Client: The target is a DUF3052 domain-containing protein from an unclassified Stygiobacter: MQAYWNTPLPQKLGLKENSIVGLIDPPRKLKEILGELPQGVKLVKNPKKQCELFLLFTLFMGGLESNFDEMNKLLSEKGSVWILWPKKTSGIESDLNQNEVRNYGLARGFVDYKVCSFDETWSGLKFCRRKK

The starting antibody Fv, numbered sequentially along its heavy (H:) and light (L:) chains, is: VH: EVQLQESGPSLVKPSQTLSLTCSVTGDSNRKLSWSWIRKFPGNKLEYMGYIDYEGKAKYHPSLKSRISITRDTSKNQHYLQLSSVTTEDTATYYCANLRLYYWGEGTLVTVSA VL: DIVLTQSPATLSVTPGDSVSLSCRASQSVSIFVHWYQQKSHESPRLLIKYSDQLESGIPSRFSGSGSGTDFTLSINSVETEDFGMYFCQQAYSLLFTFGGGTKLEIK

Predicted structure:
């Protein structure tokens, strides 16, 4: 009954059972924001191995590019990345918005296909690699 | 509108800990990050590190064994501690926000016996 | 660690000359270089952000160019108030770094 009101955030993000999710610059309260995870999901800060999904938190365009470069070295061929930036209403210092993030992803040969309000603080766009 | 003021001793003896305070006025509701930078007598600038909006600090690798950046959000203050100083740490020290380009006036710290 | 190398270290010119200051990064920093001027006893003043974007209130004789590893600050017809130190800064990494500086002085 209760699950019918809102899709849990892990499901909106596409977190699958037993998956490894790479984290780049996550907020301290990430686990509280995500809530209950699907069985076997592992959240890995600064992963050393290939991942199918990344959550990439960023505040600034320069940091976005350097973090994207780090993520891209470890993203699987069919993997996806959520790029997450703070909402203007959060009061967090940032030079990013949805248009800036979208245009950046497109310029890197990725395409966005999902948008999400992550919580009261963060907005996100989900990207995958452009197919030839 | 945002003002930054460094304060602390102007003279520190070798091997002691340099401690500076940055006081911020005119910014009561934003979640900003704050940096410490120093300028050596030869006019070279060194980015020392920052404390982010969550209170996490990151430091330049050359300093990470000796540096601590902390804050007290209730006082709108941020702090620099640099341990085991030598005469090579003589510099003008600035606190700043390098995303909005706010700089303090700087405070000269001389390390001398 | 991203190293920025500025050259020349000192540039002696007569007012009216046009000059270029170089900043070279040890790795690609894309467009994320800023340029500052610092005069004696003053805090640094932002001139150019993101390689080529002139800051509001800075005279149009200042311009910037470059991407990747090589960046240039140009001053067209140097004026007497332009003498001082010039620094590049990378903002690609969250831990910023500064170049060693170029001193622009009167010949």
């Amino acid at each position: 009954m209760q699950a019918y009101w809102n899709t849990p955030l892990p499901q909106k993000l596409g977190l699958k059972e037993n998956s490894i999710v790479g984290l780049i610059d996550p907020p301290r309260k990430l686990k509280e924001i995500l809530g209950e995870l699907p069985q076997g999901v592992k959240l890995v800060k600064n992963p050393k191995k290939q991942c199918e999904l990344f959550l990439l938190f960023t505040l600034f365009m320069g940091g976005l590019e350097s973090n994207f470069d780090e993520m891209n070295k470890l993203l699987s061929e069919k993997g996806s990345v959520w790029i997450l930036w703070p909402k203007k209403t959060s009061g967090i210092e940032s030079d990013l918005n949805q248009n800036e993030v979208r245009n950046y992803g497109l310029a890197r040969g990725f395409v966005d296909y999902k948008v999400c309000s992550f919580d009261e603080t963060w907005s996100g766009l989900k990207f995958c690699r452009r197919k030839k | 509108e945002v003002q930054l003021q460094e304060s602390g001793p102007s003279l520190v003896k070798p091997s002691q800990t340099l401690s500076l305070t940055c006081s911020v006025t005119g910014d009561s509701n934003r979640k900003l990050s704050w940096s410490w930078i120093r300028k050596f007598p030869g006019n070279k600038l060194e980015y020392m590190g920052y404390i982010d909006y969550e209170g996490k600090a990151k430091y330049h690798p050359s300093l990470k064994s000796r540096i601590s950046i902390t804050r007290d959000t209730s006082k709108n203050q941020h702090y620099l501690q640099l341990s085991s100083v030598t005469t090579e740490d003589t510099a003008t020290y600035y606190c700043a926000n390098l995303r909005l380009y706010y700089w303090g006036e700087g405070t000269l710290v001389t390390v001398s016996a | 660690d991203i190293v920025l190398t500025q050259s020349p270290a000192t540039l002696s010119v007569t007012p009216g000359d046009s000059v270029s200051l170089s900043c070279r990064a040890s790795q690609s920093v894309s467009i994320f270089v800023h340029w500052y001027q610092q005069k004696s006893h003053e805090s640094p003043r932002l001139l150019i952000k993101y390689s080529d974007q002139l800051e509001s209130g800075i005279p149009s004789r200042f311009s910037g160019s470059g991407s990747g590893t090589d960046f240039t600050l140009s001053i067209n017809s140097v004026e007497t108030e332009d003498f001082g130190m010039y620094f590049c800064q990378q903002a690609y990494s969250l831990l910023f770094t500064f170049g060693g500086g170029t001193k622009l002085e009167i010949k």

Consultant: Every structure and outcome here is a prediction of the interface, with nothing measured in a lab.

Client: What does H:Arg30Gly + L:Tyr92Leu do?

Consultant: It is expected to hurt. L:Tyr92 in CDR-L3 hydrogen-bonds to the target's Ser66 and Asp69; leucine stays against that helix but makes neither bond. H:Arg30 only grazes target Gly91, yet neighboring H:Lys31 loses its backbone bond there. Either edit could be responsible.

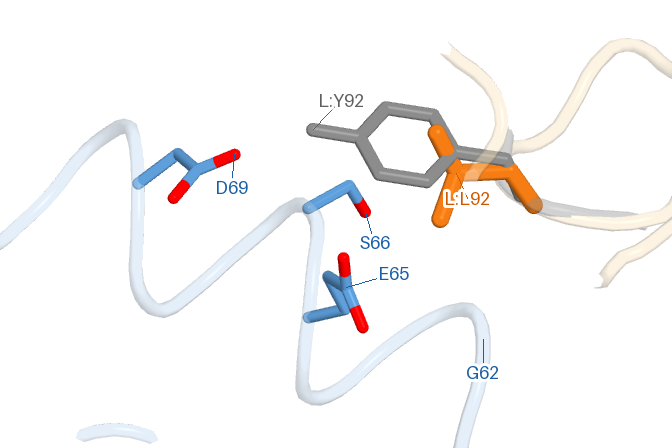
L:Tyr92Leu beside target Gly62, Glu65, Ser66 and Asp69, with the old side chain gray, the new one orange and target residues blue. These views use one predicted model apiece and draw its polar contacts as dashes; the description keeps to bonds found in a majority of the models.

Client: And H:Gly55Arg + H:Arg99Asn?

Consultant: Computed binding holds about level, so the starting design remains the incumbent. In CDR-H3, the shorter H:Asn99 keeps contact with the target's Phe60 but no longer rests on Glu93. H:Arg55, like the glycine, merely brushes target Arg28.

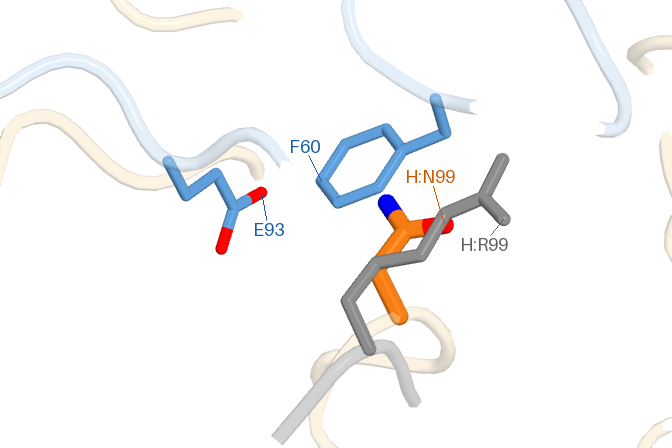
H:Arg99Asn with target Phe60 and Glu93.

Client: How about H:Tyr53Lys + L:Ala91Thr?

Consultant: The calculation strongly disfavors it and finds no reliable pose. H:Tyr53 in CDR-H2 lies against the target's Leu59 and Ile92, a greasy patch that probably suits a ring better than a charge. Threonine also adds bulk near target Gly62 and Gly63, so the blame is uncertain.

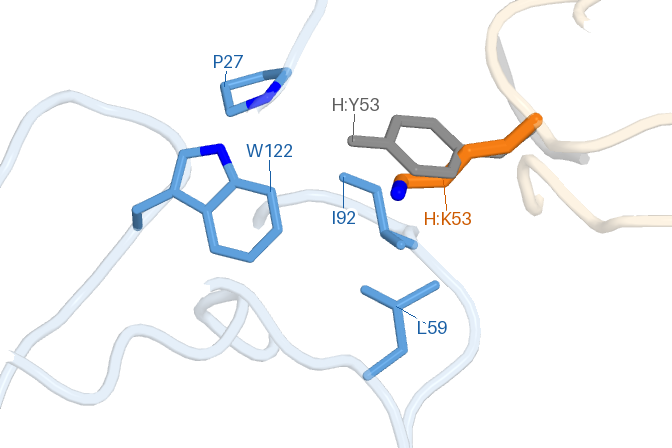
H:Tyr53Lys laid onto the earlier design's pose, with target Pro27, Leu59, Ile92 and Trp122.

Client: What happens with H:Lys56Arg + H:Arg99Asn?

Consultant: This candidate is predicted to improve binding and becomes the incumbent. H:Arg56 still leans on the target's Arg28, despite their like charges, and adds a hydrogen bond to the Pro26 backbone. H:Asn99 again touches Phe60. The added bond may contribute, but neither edit is tested alone.

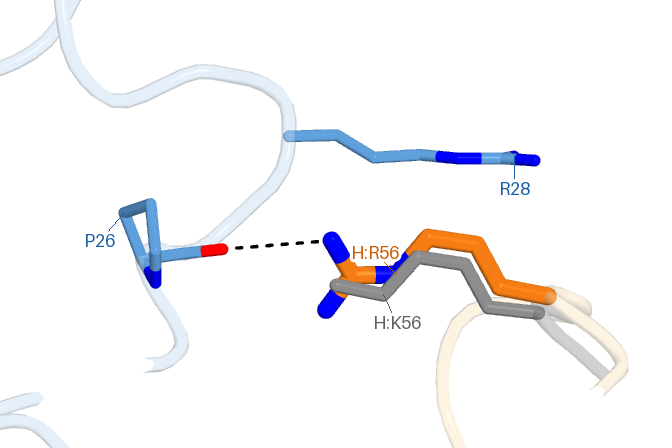
H:Lys56Arg with target Pro26 and Arg28.

Client: From there, H:Arg56Lys + L:Tyr92Phe + L:Phe96Leu?

Consultant: Computed binding goes down sharply. H:Lys56 loses the bond to target Pro26, and L:Phe92, lacking a hydroxyl, stays against Glu65 and Ser66 without hydrogen bonds. L:Phe96 has no lasting target contact, so any effect of replacing it would presumably be indirect.

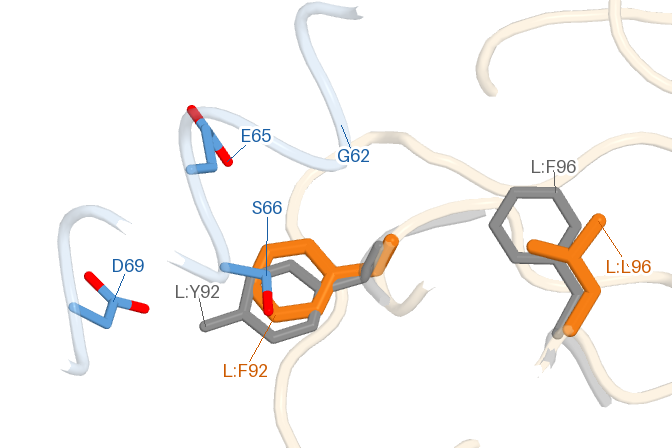
L:Tyr92Phe and L:Phe96Leu with target Gly62, Glu65, Ser66 and Asp69.

Client: What about H:Arg56Gln + L:Tyr92Ser?

Consultant: It is expected to hurt badly, and no trustworthy pose emerges. Serine is probably too small to cover the target's Glu65 and Ser66 as the ring does, while glutamine removes a positive group beside the Pro26 backbone.

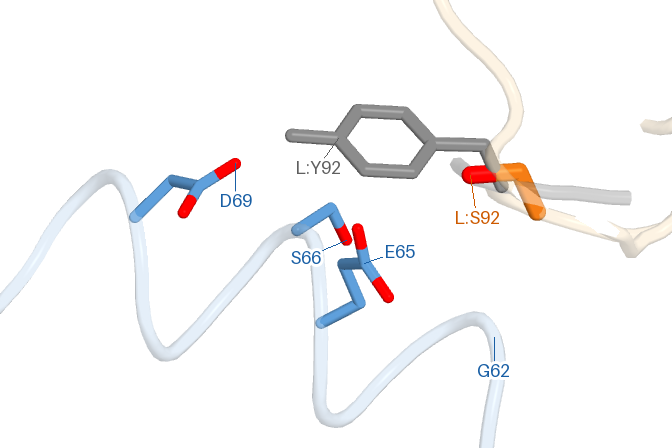
L:Tyr92Ser with target Gly62, Glu65, Ser66 and Asp69.

Client: And H:Glu54Asn alone?

Consultant: That is predicted to impair binding severely, leaving the pose uncertain. H:Glu54 in CDR-H2 rests on the target's Pro27 and Arg28 and trades two hydrogen bonds with Arg28, each involving a backbone. Shorter and uncharged, asparagine likely cannot reproduce that fit beside a positive residue.

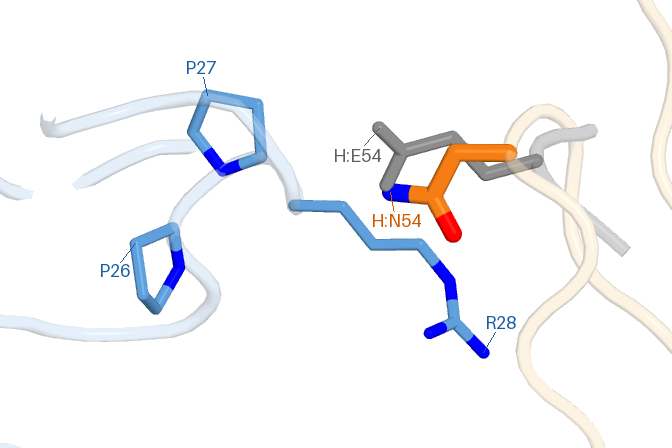
H:Glu54Asn with target Pro26, Pro27 and Arg28.

Client: How does H:Gly55Glu + H:Leu98Tyr + L:Ile31Asn + L:Tyr92Phe fare?

Consultant: The calculation favors it, and all four edits enter the incumbent. The pose shifts. H:Tyr98 reaches the target's Phe60, which leucine does not steadily touch. L:Phe92 gives up tyrosine's hydrogen bonds and settles against Met61, Glu65 and Tyr104. H:Arg56 leaves Arg28 and adds a bond to the Asp25 backbone. H:Glu55 and L:Asn31 make little or no contact.

Better hydrophobic packing is a plausible reason, though no edit is isolated. L:Phe92 also appears in an earlier disfavored candidate, so its setting seems to matter.

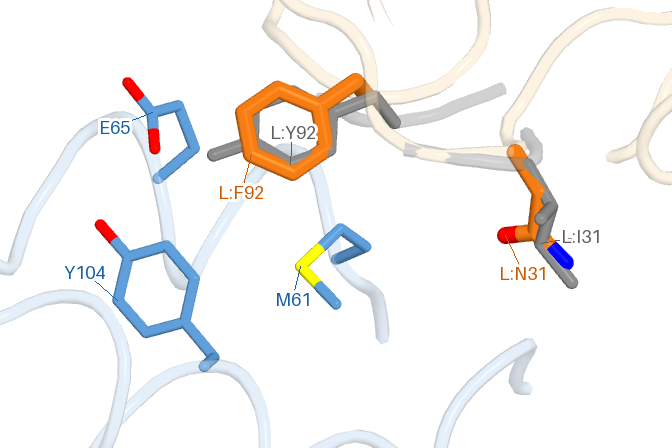
L:Tyr92Phe and L:Ile31Asn, the old binder laid onto the new pose, with target Met61, Glu65 and Tyr104.

Client: What does H:Leu32Phe do on top of that?

Consultant: Computed binding goes up, and the edit is kept. Both side chains in this CDR-H1 position lie against the target's Glu93, but now H:Tyr98 gains a backbone hydrogen bond to Glu93, while H:Asp52 loses touch with Leu59. The larger ring may seat the loops better around the glutamate.

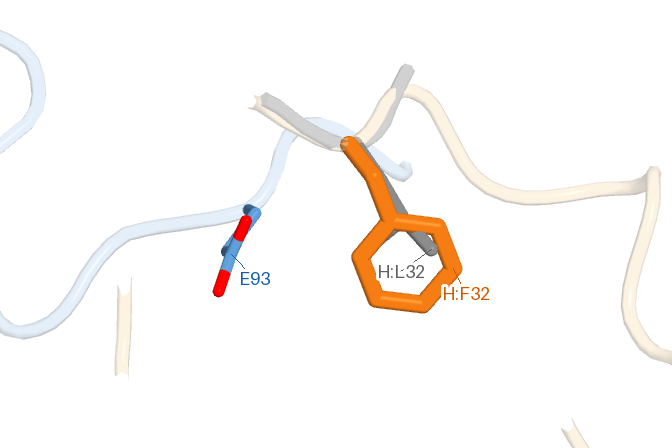
H:Leu32Phe with target Glu93.

Client: Next, H:Arg30Asp + H:Arg56Lys + L:Ala91Gly?

Consultant: The calculation is essentially indifferent, so the incumbent stays. H:Lys56 keeps the backbone bond to target Pro26 but drops the one to Asp25. The other two positions are marginal contacts, and H:Lys31 swaps its bond with target Gly91 for simple packing.

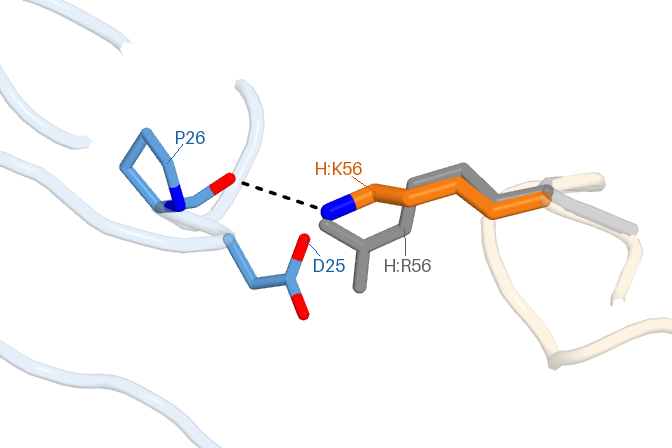
H:Arg56Lys with target Asp25 and Pro26.

Client: And H:Arg30Asp + H:Arg56Lys + H:Tyr101Lys?

Consultant: This candidate is expected to hurt. The two shared edits behave as before, and H:Lys58 even gains a salt bridge to the target's Asp25. Neither residue at H:101 holds a target contact, so the contacts don't explain the drop. The tyrosine may support CDR-H3, although this candidate also lacks L:Ala91Gly.

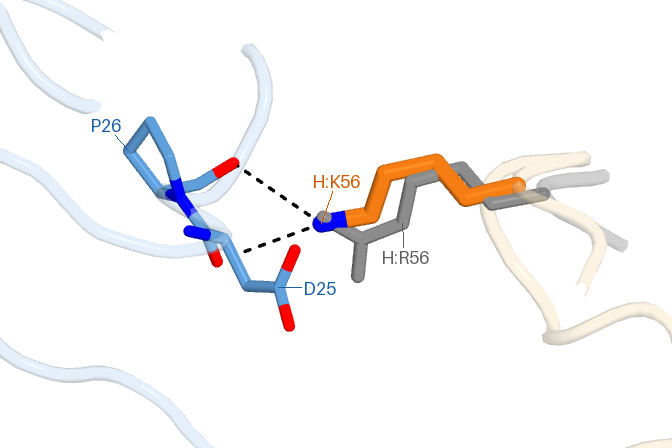
H:Arg56Lys in this candidate, with target Asp25 and Pro26.

Client: What about H:Asn97His + L:Phe32Arg + L:Phe92Tyr?

Consultant: It is predicted to impair binding greatly. L:Arg32 in CDR-L1 forms salt bridges with the target's Asp95 and Glu100, and H:His97 keeps asparagine's bond to Glu93. However, L:Tyr92 leaves Met61 and Tyr104 to bond with Gly62 and Glu65, while H:Tyr98 and H:Asn99 lose their bonds to Glu93. The new polar contacts apparently cannot repay those losses.

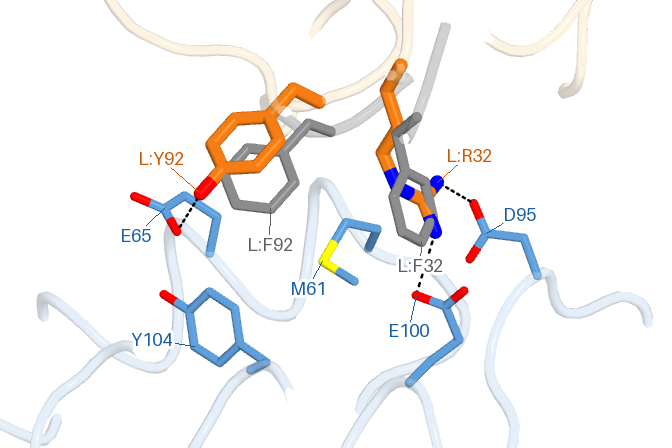
L:Phe92Tyr and L:Phe32Arg with target Met61, Glu65, Asp95, Glu100 and Tyr104.

Client: How about H:Arg56Lys + H:Tyr98Arg + L:Tyr50His?

Consultant: This one is expected to help and becomes the incumbent. H:Arg98 preserves tyrosine's contact with the target's Phe60 and its backbone bond to Glu93, and its charge may suit this acidic region. H:Asn99 gains a bond to the Ser94 backbone, and L:Phe32 now meets Asp95. L:His50, like tyrosine, only skims Asp95, and H:Lys56 retains just the Pro26 bond. The credit cannot be divided.

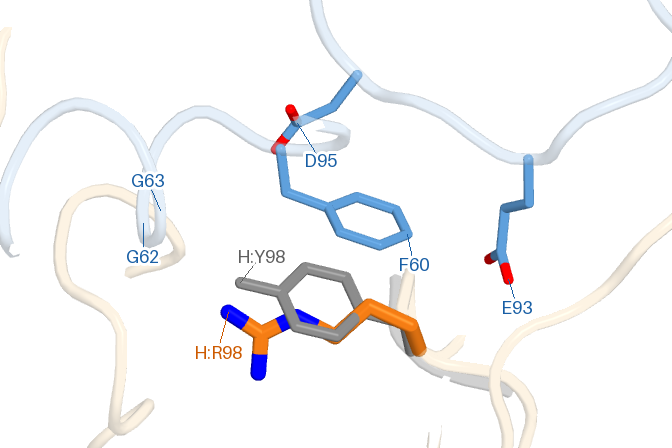
H:Tyr98Arg with target Phe60, Gly62, Gly63, Glu93 and Asp95.

Client: And H:Phe32Tyr?

Consultant: Computed binding is practically unchanged, and the incumbent keeps phenylalanine. Either ring rests on the target's Glu93, and the hydroxyl adds no bond to the target.

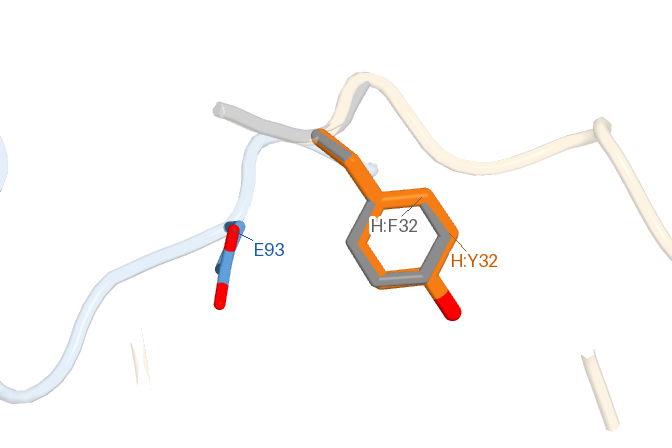
H:Phe32Tyr with target Glu93.

Client: Which design comes out best overall?

Consultant: The one carrying H:Leu32Phe + H:Gly55Glu + H:Leu98Arg + H:Arg99Asn + L:Ile31Asn + L:Tyr50His + L:Tyr92Phe, with H:56 back to lysine. Its interface is confidently modelled, and it is predicted to bind far better than the start: VH: EVQLQESGPSLVKPSQTLSLTCSVTGDSNRKFSWSWIRKFPGNKLEYMGYIDYEEKAKYHPSLKSRISITRDTSKNQHYLQLSSVTTEDTATYYCANRNLYYWGEGTLVTVSA VL: DIVLTQSPATLSVTPGDSVSLSCRASQSVSNFVHWYQQKSHESPRLLIKHSDQLESGIPSRFSGSGSGTDFTLSINSVETEDFGMYFCQQAFSLLFTFGGGTKLEIK

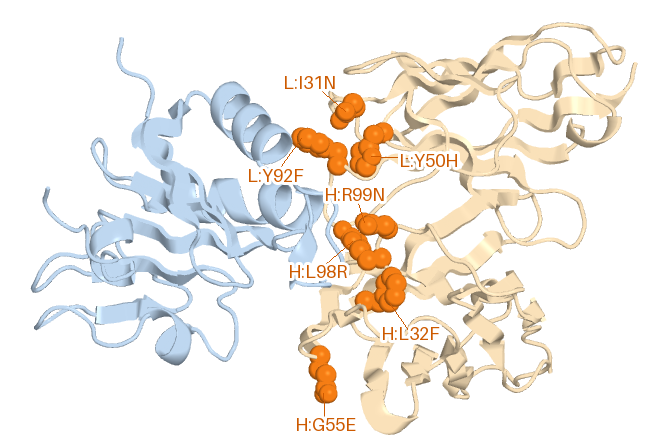
The whole final complex, target pale blue and binder pale orange, with side chains that differ from the start as orange spheres.

Client: So what does this target want from a binder?

Consultant: The predictions favor surrounding the target's Glu93 with hydrogen bonds, from the backbone at H:31, H:33 and H:98 and from asparagines at H:97 and H:99, with an aromatic ring at H:32 alongside. They favor a long or aromatic side chain at H:98 against Phe60, tyrosine at H:53 over Leu59 and Ile92, and, in the shifted pose, phenylalanines at L:32 and L:92 around Met61. The target's Pro26 to Arg28 loop suits glutamate at H:54 and lysine or arginine at H:56.

The clearest thing to avoid is asparagine at H:54. Evidence from combined edits also argues against lysine at H:53 or H:101, leucine or serine at L:92, and gaining salt bridges at the cost of aromatic packing and the bonds around Glu93.